# Binder mutations against 5-formyltetrahydrofolate cyclo-ligase

The target is 5-formyltetrahydrofolate cyclo-ligase from Hyphomicrobiales.

Target sequence: MDIPHLKAEMRKRAMAARDALPPAARAAAAEALLRWMEAADFRELLPAPGSTIAGYLAIRSEIDPIPLMQHFQRQGYRLALPRITPDGLAFHLWQQEGALAPGPFNTLEPPSHWPMAHPDLFLVPLLAFDTEGHRLGYGRAYYDRAFAAFPAAKRIGLAFALQEVPKVPIEPHDARLDLVLTET

Starting minibinder: MKTKEEKKKEAKRTIKRLEKKLKKSKDPKERERLIRELIRAFGKLLADDPEAAREYNRVHEEYGGDDWYLFL

Structure prediction before any mutation:
């Protein structure tokens, strides 16, 4: 079985396993990510206060980054959210006035007129990860392209512990994460 | 003039009303419209109240459809 087929099979299993987590367990895991604010290896990756952290709005069974993002905002960081464009992800600063806009597939995204952001750190959703920082995404390479656009930005995966696998199949030019945060 | 808390309560009432209608609806076109209106209402709430993200995520998981993976 070639790499694309291995990835497709792993995505299917990873989605099913993540979907099986009860909502209460997902909520508890999202809150538990805050413990990483006390971890030296994570703190050493953080950009200076006032920098921009790009998060996301969780869809389906993704781990919810909001508790961590709100903590960053209280610490003086600016928050950004992704908008899907034909060219990949564009990031916009989260504004308190106005409304998030409906995007493709009944998702929410920043409206295109909110100020463009230049992320210094990405919070990255994923389906699976390994101990070498490889990740499996949904297959459209959105974050790989975002990393290429902002190569100095730190790349922090957010996941449930059960999303760890022994080895993610990799292809040339697959980007690595700097760290993956889990609830444990 | 509406306070931040009054706007939150109004948005939450709209969301509750729309989901109640959606649960009773059997017409595919009406359901699609109600889902879009529900997502838009969350867009207004989440701009000022990020803690509503859990409810947005639940709604998207329940009603958002299964095909979005093909285009992400």
């Amino acid at each position: 079985m070639d790499i694309p087929h291995l990835k497709a099979e792993m995505r299917k299993r990873a989605m099913a396993a993540r979907d099986a987590l009860p909502p209460a367990a997902r909520a508890a895991a999202a809150e538990a990510l805050l413990r990483w604010m006390e971890a030296a290896d994570f703190r050493e990756l953080l950009p200076a206060p006032g920098s921009t952290i790009a998060g996301y709005l969780a869809i389906r069974s993704e781990i919810d980054p909001i508790p961590l993002m709100q903590h960053f905002q209280r610490q003086g960081y600016r928050l950004a959210l992704p908008r899907i464009t034909p060219d990949g992800l564009a990031f916009h600063l989260w504004q308190q006035e106005g409304a998030l806009a409906p995007g493709p597939f009944n998702t929410l995204e920043p409206p295109s007129h909110w100020p463009m952001a230049h992320p210094d750190l990405f919070l990255v959703p994923l389906l699976a990860f390994d101990t070498e920082g490889h990740r499996l995404g949904y297959g459209r390479a959105y974050y790989d392209r975002a990393f290429a656009a902002f190569p100095a930005a730190k790349r922090i995966g957010l996941a449930f512990a059960l999303q760890e696998v022994p080895k993610v199949p990799i292809e040339p030019h697959d980007a690595r994460l700097d760290l993956v945060l889990t609830e444990t | 003039m509406k306070t931040k808390e009054e706007k939150k309560k109004e948005a939450k009432r709209t969301i509750k009303r729309l989901e109640k209608k959606l649960k009773k609806s059997k017409d595919p076109k009406e359901r699609e419209r109600l889902i879009r209106e529900l997502i838009r209402a969350f867009g207004k709430l989440l701009a000022d109240d990020p803690e509503a993200a859990r409810e947005y995520n639940r709604v998207h998981e329940e009603y958002g459809g299964d095909d979005w993976y093909l285009f992400l």

All structures and binding outcomes here are predictions from modelled interfaces, not measurements.

## P50Q, N57K, F71Y

The starting minibinder is the first baseline, the best design so far. In its third helix, Pro50 rests on target Ile66, Gln70 and Trp94, and Asn57 hydrogen-bonds to the backbone of target Arg60. In the fourth, Phe71 lies against target Phe105.

With P50Q, N57K and F71Y, the design is a poorer predicted binder. Binder Gln50 hydrogen-bonds to Gln70 but leaves Ile66 and Trp94, and Lys57 bonds to the Glu62 backbone instead of Arg60. Either exchange may be costly.

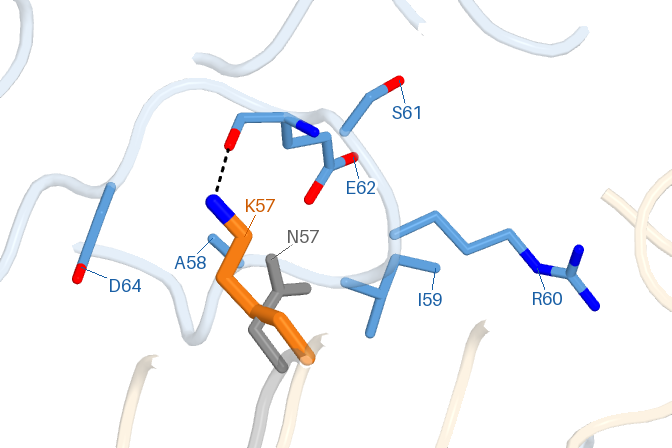
N57K beside target Ala58, Ile59, Arg60 and Glu62, with the old side chain gray, the new one orange and target residues blue. Each close-up shows one of several predicted models, with close polar atoms joined by dashes; only those that persist from model to model count as bonds in the text.

## R36Y, Y56H, E61A, F71H

Binder Arg36, in helix 2, hydrogen-bonds to the target's Gly103 backbone, and Tyr56, in helix 3, to that of Leu108. Binder Glu61 forms a salt bridge with Arg26, and Phe71 touches Phe105.

Replacing all four makes a much poorer predicted binder. The new residues still touch the target, but both hydrogen bonds and the salt bridge disappear, suggesting that packing alone is insufficient.

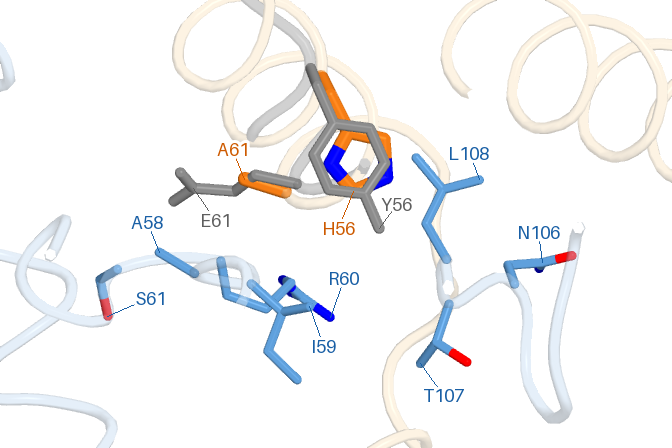
Y56H and E61A near target Ile59, Arg60 and Leu108.

## E32K, E61D, W68R, L70G

Binder Glu32 has no stable partner, while Glu61 lies near both Arg26 and the like-charged Asp19 of the target. In binder helix 4, Trp68 leans on Arg60 and the Leu70 backbone bonds to Arg140.

Predicted binding is about unchanged, and the baseline stays. Binder Asp61 forms a salt bridge with Arg60, but Arg68 brings positive charge to that same arginine, and Gly70 only grazes Arg140. Gains and losses may cancel.

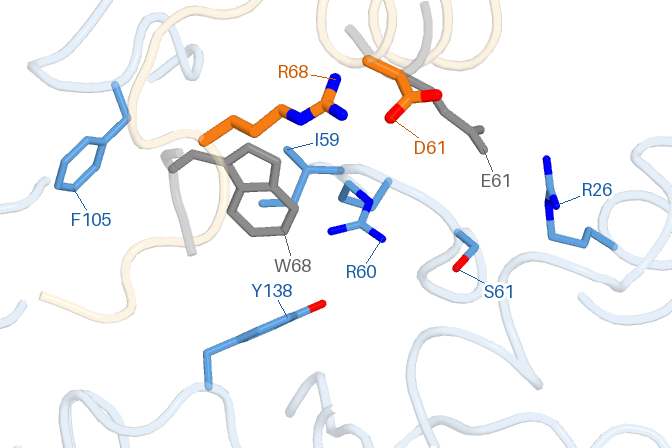
W68R and E61D around target Arg26, Arg60 and Phe105.

## P50R, Y56F, E61L

These mutations all fall in binder helix 3, replacing the proline against target Ile66, the tyrosine bonded to Leu108 and the glutamate paired with Arg26.

The result is a far poorer predicted binder. Binder Arg50 pairs with Glu31 but approaches the positive Arg74, and Leu61 cannot form a salt bridge. Phe56 still covers target Leu108 but loses the hydrogen bond, so the missing hydroxyl is one plausible cause.

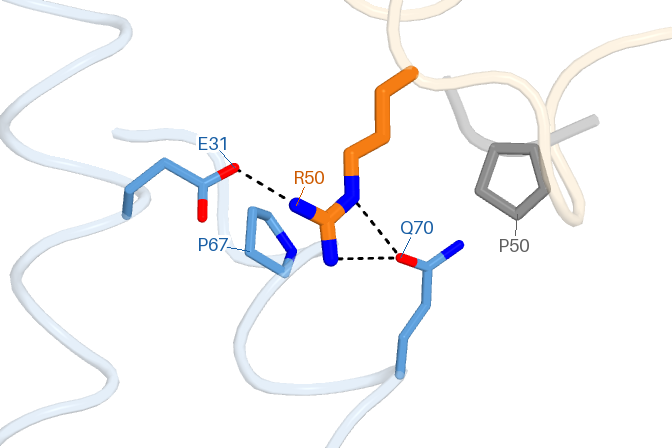
P50R near target Glu31, Pro67 and Gln70, with the old binder laid onto the new pose.

## K4R, E61T, L70N

Binder Lys4, in helix 1, brushes target Gln96. Glu61 sits among Asp19, Arg26 and Arg60, and the Leu70 backbone bonds to Arg140.

This design is a better predicted binder and becomes the baseline. Binder Thr61 keeps contact with Arg60, Arg4 remains peripheral and Asn70 has no steady partner. The binder's Ala47 gains a backbone hydrogen bond to Trp94. That bond may help, as may relief of repulsion from Asp19, although much poorer designs also remove the charge at position 61.

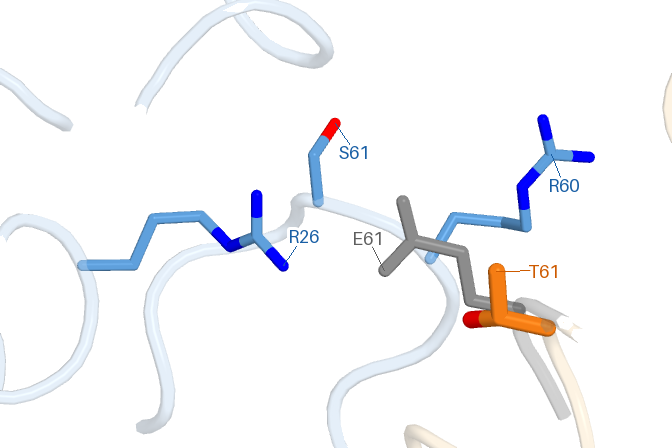
E61T beside target Arg26, Arg60 and Ser61.

## N57F, H60D, W68Y, F71D

In the new baseline, binder Asn57 bonds to the backbone of Ala58 and Arg60, and His60 to that of Phe105 and Asn106. Binder Trp68 now lies against Ile59, Phe105 and Tyr138, and the Phe71 backbone bonds to Arg140.

Together, the mutations give a much poorer predicted binder with no reliable pose. Phenylalanine cannot reproduce the side-chain hydrogen bonds of asparagine, and the aspartates may suit this partly nonpolar surface badly.

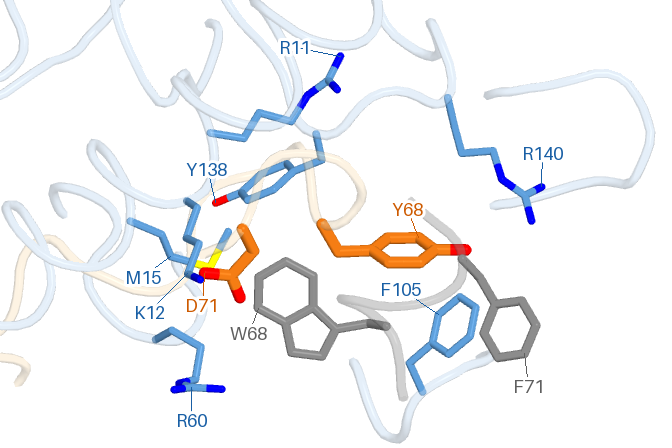
W68Y and F71D near target Phe105, Tyr138 and Arg140, with the variant laid onto the earlier design's pose.

## K44R, L46P, Y69F

Near the end of binder helix 2, Lys44 touches target Ala99, and Leu46 skims Trp94, Leu100 and Leu108. Binder Tyr69 contacts Met15 and Arg60.

The design is a poorer predicted binder. Binder Pro46 makes no lasting contact, Phe69 retains only Met15, and the bond from Ala47 to target Trp94 is lost. Proline lacks a backbone NH and may distort the end of the helix.

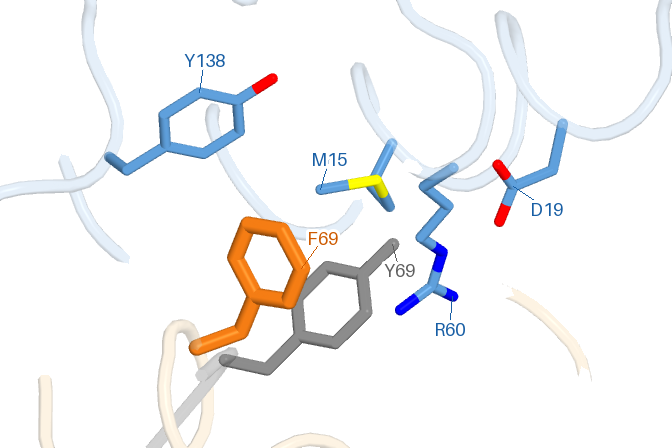
Y69F near target Met15, Arg60 and Tyr138.

## F42I, A47I, E51Q, W68Y

Binder Phe42 and Glu51 lightly touch Leu108 and Gln70, respectively. Ala47, in the binder loop after helix 2, bonds to Trp94 and meets Ala99, while Trp68 spans Ile59, Phe105 and Tyr138.

As a predicted binder, the design is level with the baseline, which stays. Binder Ile47 spreads over Gln96 to Ala99 and Trp114, and Gln51 hydrogen-bonds to Gln70. However, the Trp94 bond goes and Tyr68 misses target Tyr138, perhaps offsetting the gains.

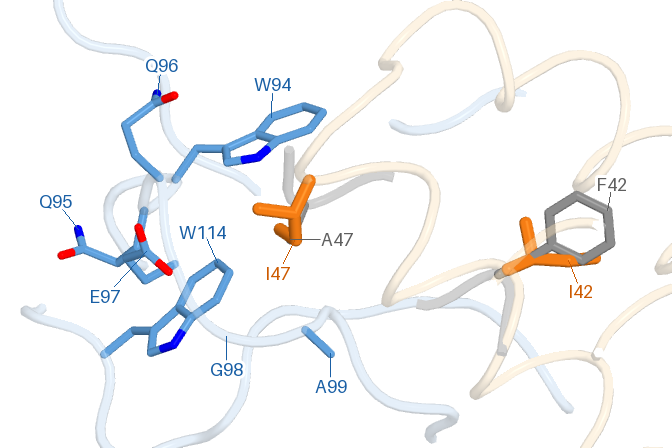
A47I and F42I, with target Trp94 to Ala99 and Trp114.

## K44V, L46V, A47P, Y69L

Binder Lys44 and Ala47 both meet target Ala99, with Ala47 also bonded to Trp94. Binder Leu46 only skims Trp94, Leu100 and Leu108, and Tyr69 rests on Met15 and Arg60.

A better predicted binder results, and all four mutations enter the baseline. Binder Val46 settles against Leu57, Leu100 and Leu108, while Pro47 keeps the Trp94 bond and adds packing with Gln96 and Leu100. Binder Val44 and Leu69 make only light contact. A snugger nonpolar fit and a stiffer loop are likely contributors, though no mutation is tested alone.

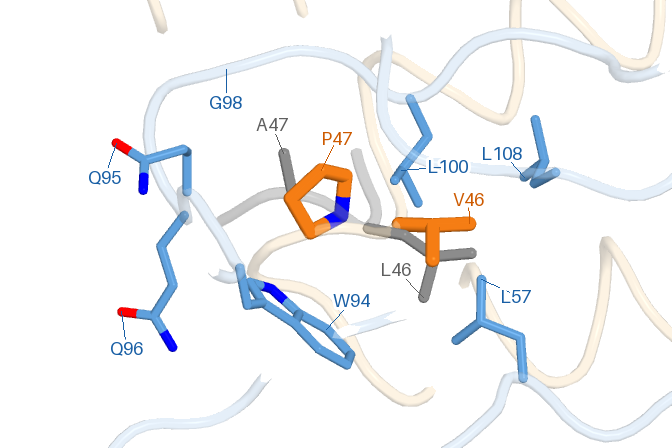
A47P and L46V against target Leu57, Trp94, Leu100 and Leu108.

## G43V, P47T, Y56F, H60F

Binder Gly43 shares a backbone hydrogen bond with target Leu100, and Pro47 bonds to Trp94. Binder Tyr56 and His60 bond to the backbone of Leu108 and Phe105, respectively.

This combination is a far poorer predicted binder, and its placement on the target is uncertain. Valine may crowd the close backbone approach that glycine allows, and neither phenylalanine side chain can hydrogen-bond.

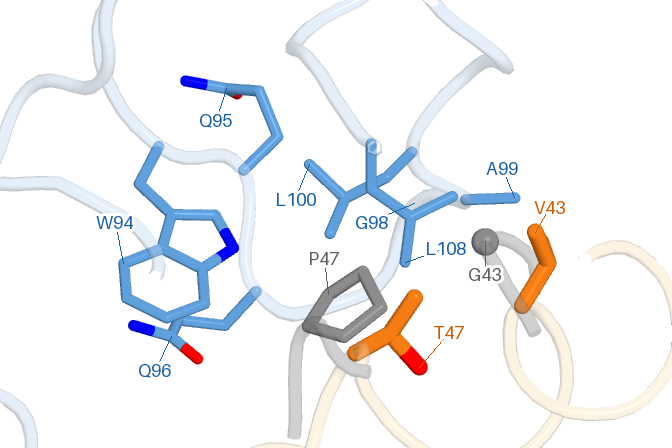
P47T and G43V near target Trp94, Gln96 and Leu100.

## R36I, F42M, N57W, L72I

Binder Arg36 now bonds to Pro102, Gly103 and Asn106, and Asn57 to Ala58 and Arg60. Binder Phe42 grazes Leu108, while the terminal Leu72 lies on Phe105, Tyr138 and Arg140.

The design emerges as a much poorer predicted binder, without a dependable pose. Removing the polar groups at binder positions 36 and 57 together is a plausible cause.

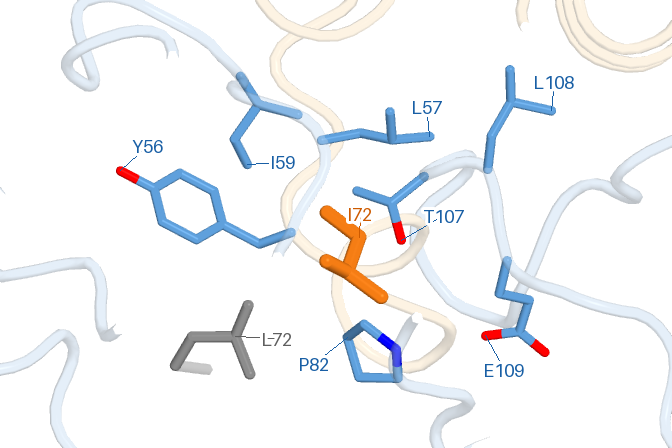
L72I with target Ile59, Thr107 and Leu108 drawn, the variant laid onto the earlier design's pose.

## R36Y, V44A, P47A, F71Y

Binder Arg36 bonds to the target strand around Gly103, and Val44 brushes Gly98 and Ala99. Binder Pro47 meets Trp94, Gln96 and Leu100, and Phe71 touches Phe105.

These mutations yield a poorer predicted binder. Binder Tyr36 packs against Pro102 without hydrogen bonds, Ala47 loses the Trp94 bond, and both Ala47 and Val46 lose target Leu100. A new bond from binder Tyr71 to Tyr142 apparently fails to compensate.

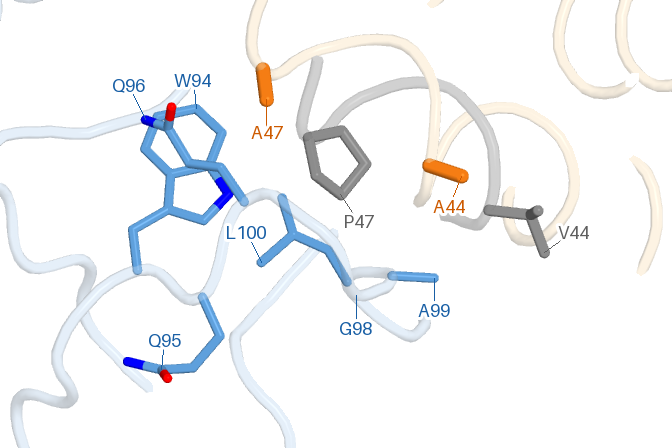
P47A and V44A beside target Trp94, Ala99 and Leu100.

## V44A, D48Q, N57W, D67G

Binder Val44, Asp48 and Asp67 make glancing contacts with target Ala99, Gln96 and Phe105, respectively. Binder Asn57 bonds to the backbone of Ala58 and Arg60.

The design is a poorer predicted binder than the baseline. Binder Trp57 touches Arg26 and Ala58 through Ser61 and keeps the Arg60 bond, but drops the one to Ala58. Binder Arg36 also loses Pro102. Broader contact seems not to replace well-placed hydrogen bonds.

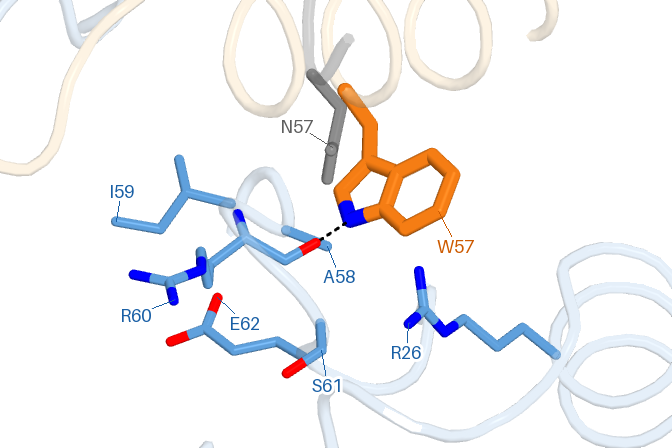
N57W against target Arg26 and Ala58 to Glu62.

## F42L, V44I, Y56R

Binder Phe42 and Val44 touch the target only lightly, whereas Tyr56 nestles among Ile59, Thr107 and Leu108 and bonds to the Leu108 backbone.

The outcome is a far poorer predicted binder with no trustworthy pose. Since the other two mutations are mild, Y56R is the likeliest cause: it puts a flexible, charged side chain where a ring lay against nonpolar groups.

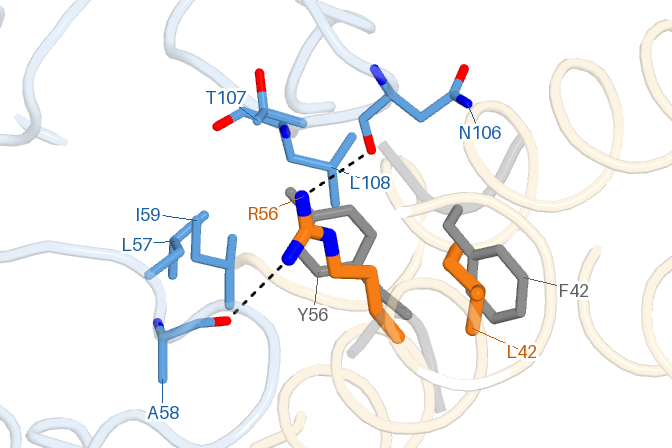
Y56R and F42L near target Ile59, Thr107 and Leu108.

## R40E, P47K, N57K, L72V

Binder Arg40 rests on target Pro102, Pro47 bonds to Trp94, and Asn57 bonds to Ala58 and Arg60. Binder Leu72 covers Phe105 and Tyr138 and shares a backbone bond with Arg140.

Changing them produces a poorer predicted binder. Binder Glu40 still meets Pro102, but neither lysine keeps its predecessor's hydrogen bonds, and Val72 reaches only Tyr138. The cost is probably spread across these sites.

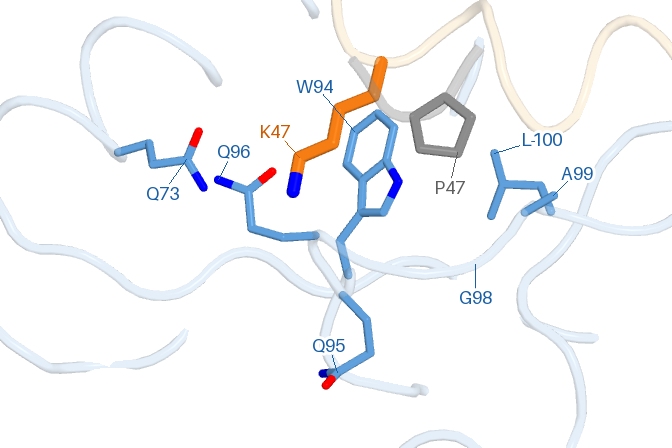
P47K near target Trp94, Gln96 and Leu100.

## R4W, I39L, R40E, W68M

Binder Arg4 now bonds to the backbone of target Gln96 and Gly98. Binder Ile39 touches Pro102, Asn106 and Leu108, Arg40 meets Pro102, and Trp68 lies on Ile59, Phe105 and Tyr138.

This design is a poorer predicted binder. Binder Trp4 packs without hydrogen-bonding, Leu39 loses Leu108, and Met68 trades Tyr138 for Thr107. The bond from binder Pro47 to Trp94 also goes. Several small losses may add up.

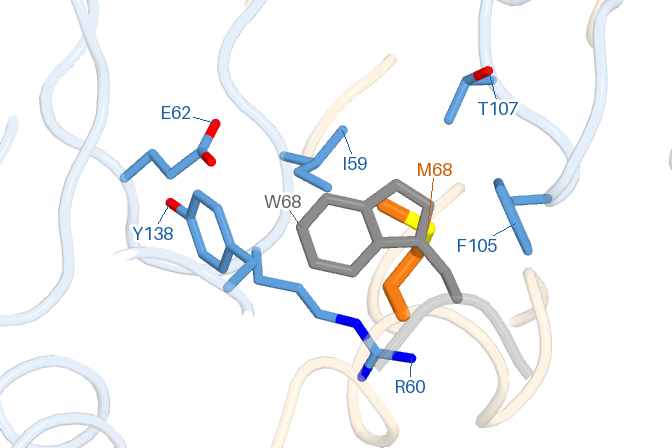
W68M among target Ile59, Phe105, Thr107 and Tyr138.

## R36M, Y56D, G64S

Binder Arg36 and Tyr56 bond to the target backbone around Gly103 and at Leu108, respectively. Gly64, in a binder loop, just reaches Phe105.

The design is a much poorer predicted binder, and no pose is well supported. Methionine lacks arginine's hydrogen-bond donors, and aspartate offers charge in place of tyrosine's ring, so both anchors are probably lost.

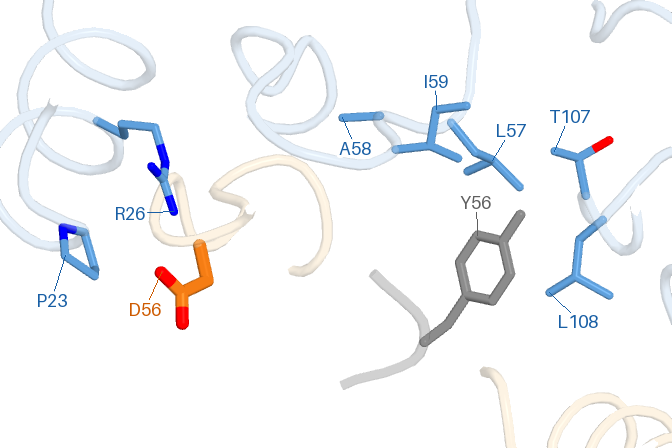
Y56D near target Ile59, Thr107 and Leu108, with the variant laid onto the earlier design's pose.

## What the target wants from a binder

The best design carries K4R, K44V, L46V, A47P, E61T, Y69L and L70N. It is a far better predicted binder than the start, with a confidently modelled interface.

Final sequence: MKTREEKKKEAKRTIKRLEKKLKKSKDPKERERLIRELIRAFGVLVPDDPEAAREYNRVHTEYGGDDWLNFL

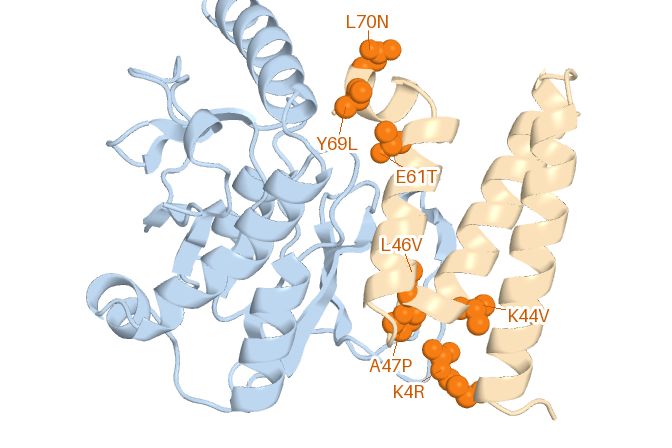
The final complex, with the target pale blue, the binder pale orange and side chains that differ from the start as orange spheres.

The predictions favor polar side chains that reach the target's exposed backbone: binder Arg36 at Pro102 and Gly103, Tyr56 at Leu108, Asn57 at Ala58 and Arg60, and His60 at Phe105. Every design replacing one of these is a poorer predicted binder, and much poorer whenever Tyr56 or His60 changes, although other mutations always come along.

They also favor compact residues around target Leu100 and Trp94: glycine at binder position 43, valine at 46 and proline at 47. Nonpolar packing completes the interface, with binder Ile39 on Leu108, Pro50 on Ile66, and Trp68, Phe71 and Leu72 around Phe105, though position 68 tolerates some change. Small, neutral Thr61 suits the edge beside target Arg60, and binder Arg4 reaches the backbone at Gln96 and Gly98.

The modelled results argue against proline at binder position 46, long polar side chains at 50, charged residues at 56, and trading hydrogen bonds to the target backbone for extra bulk.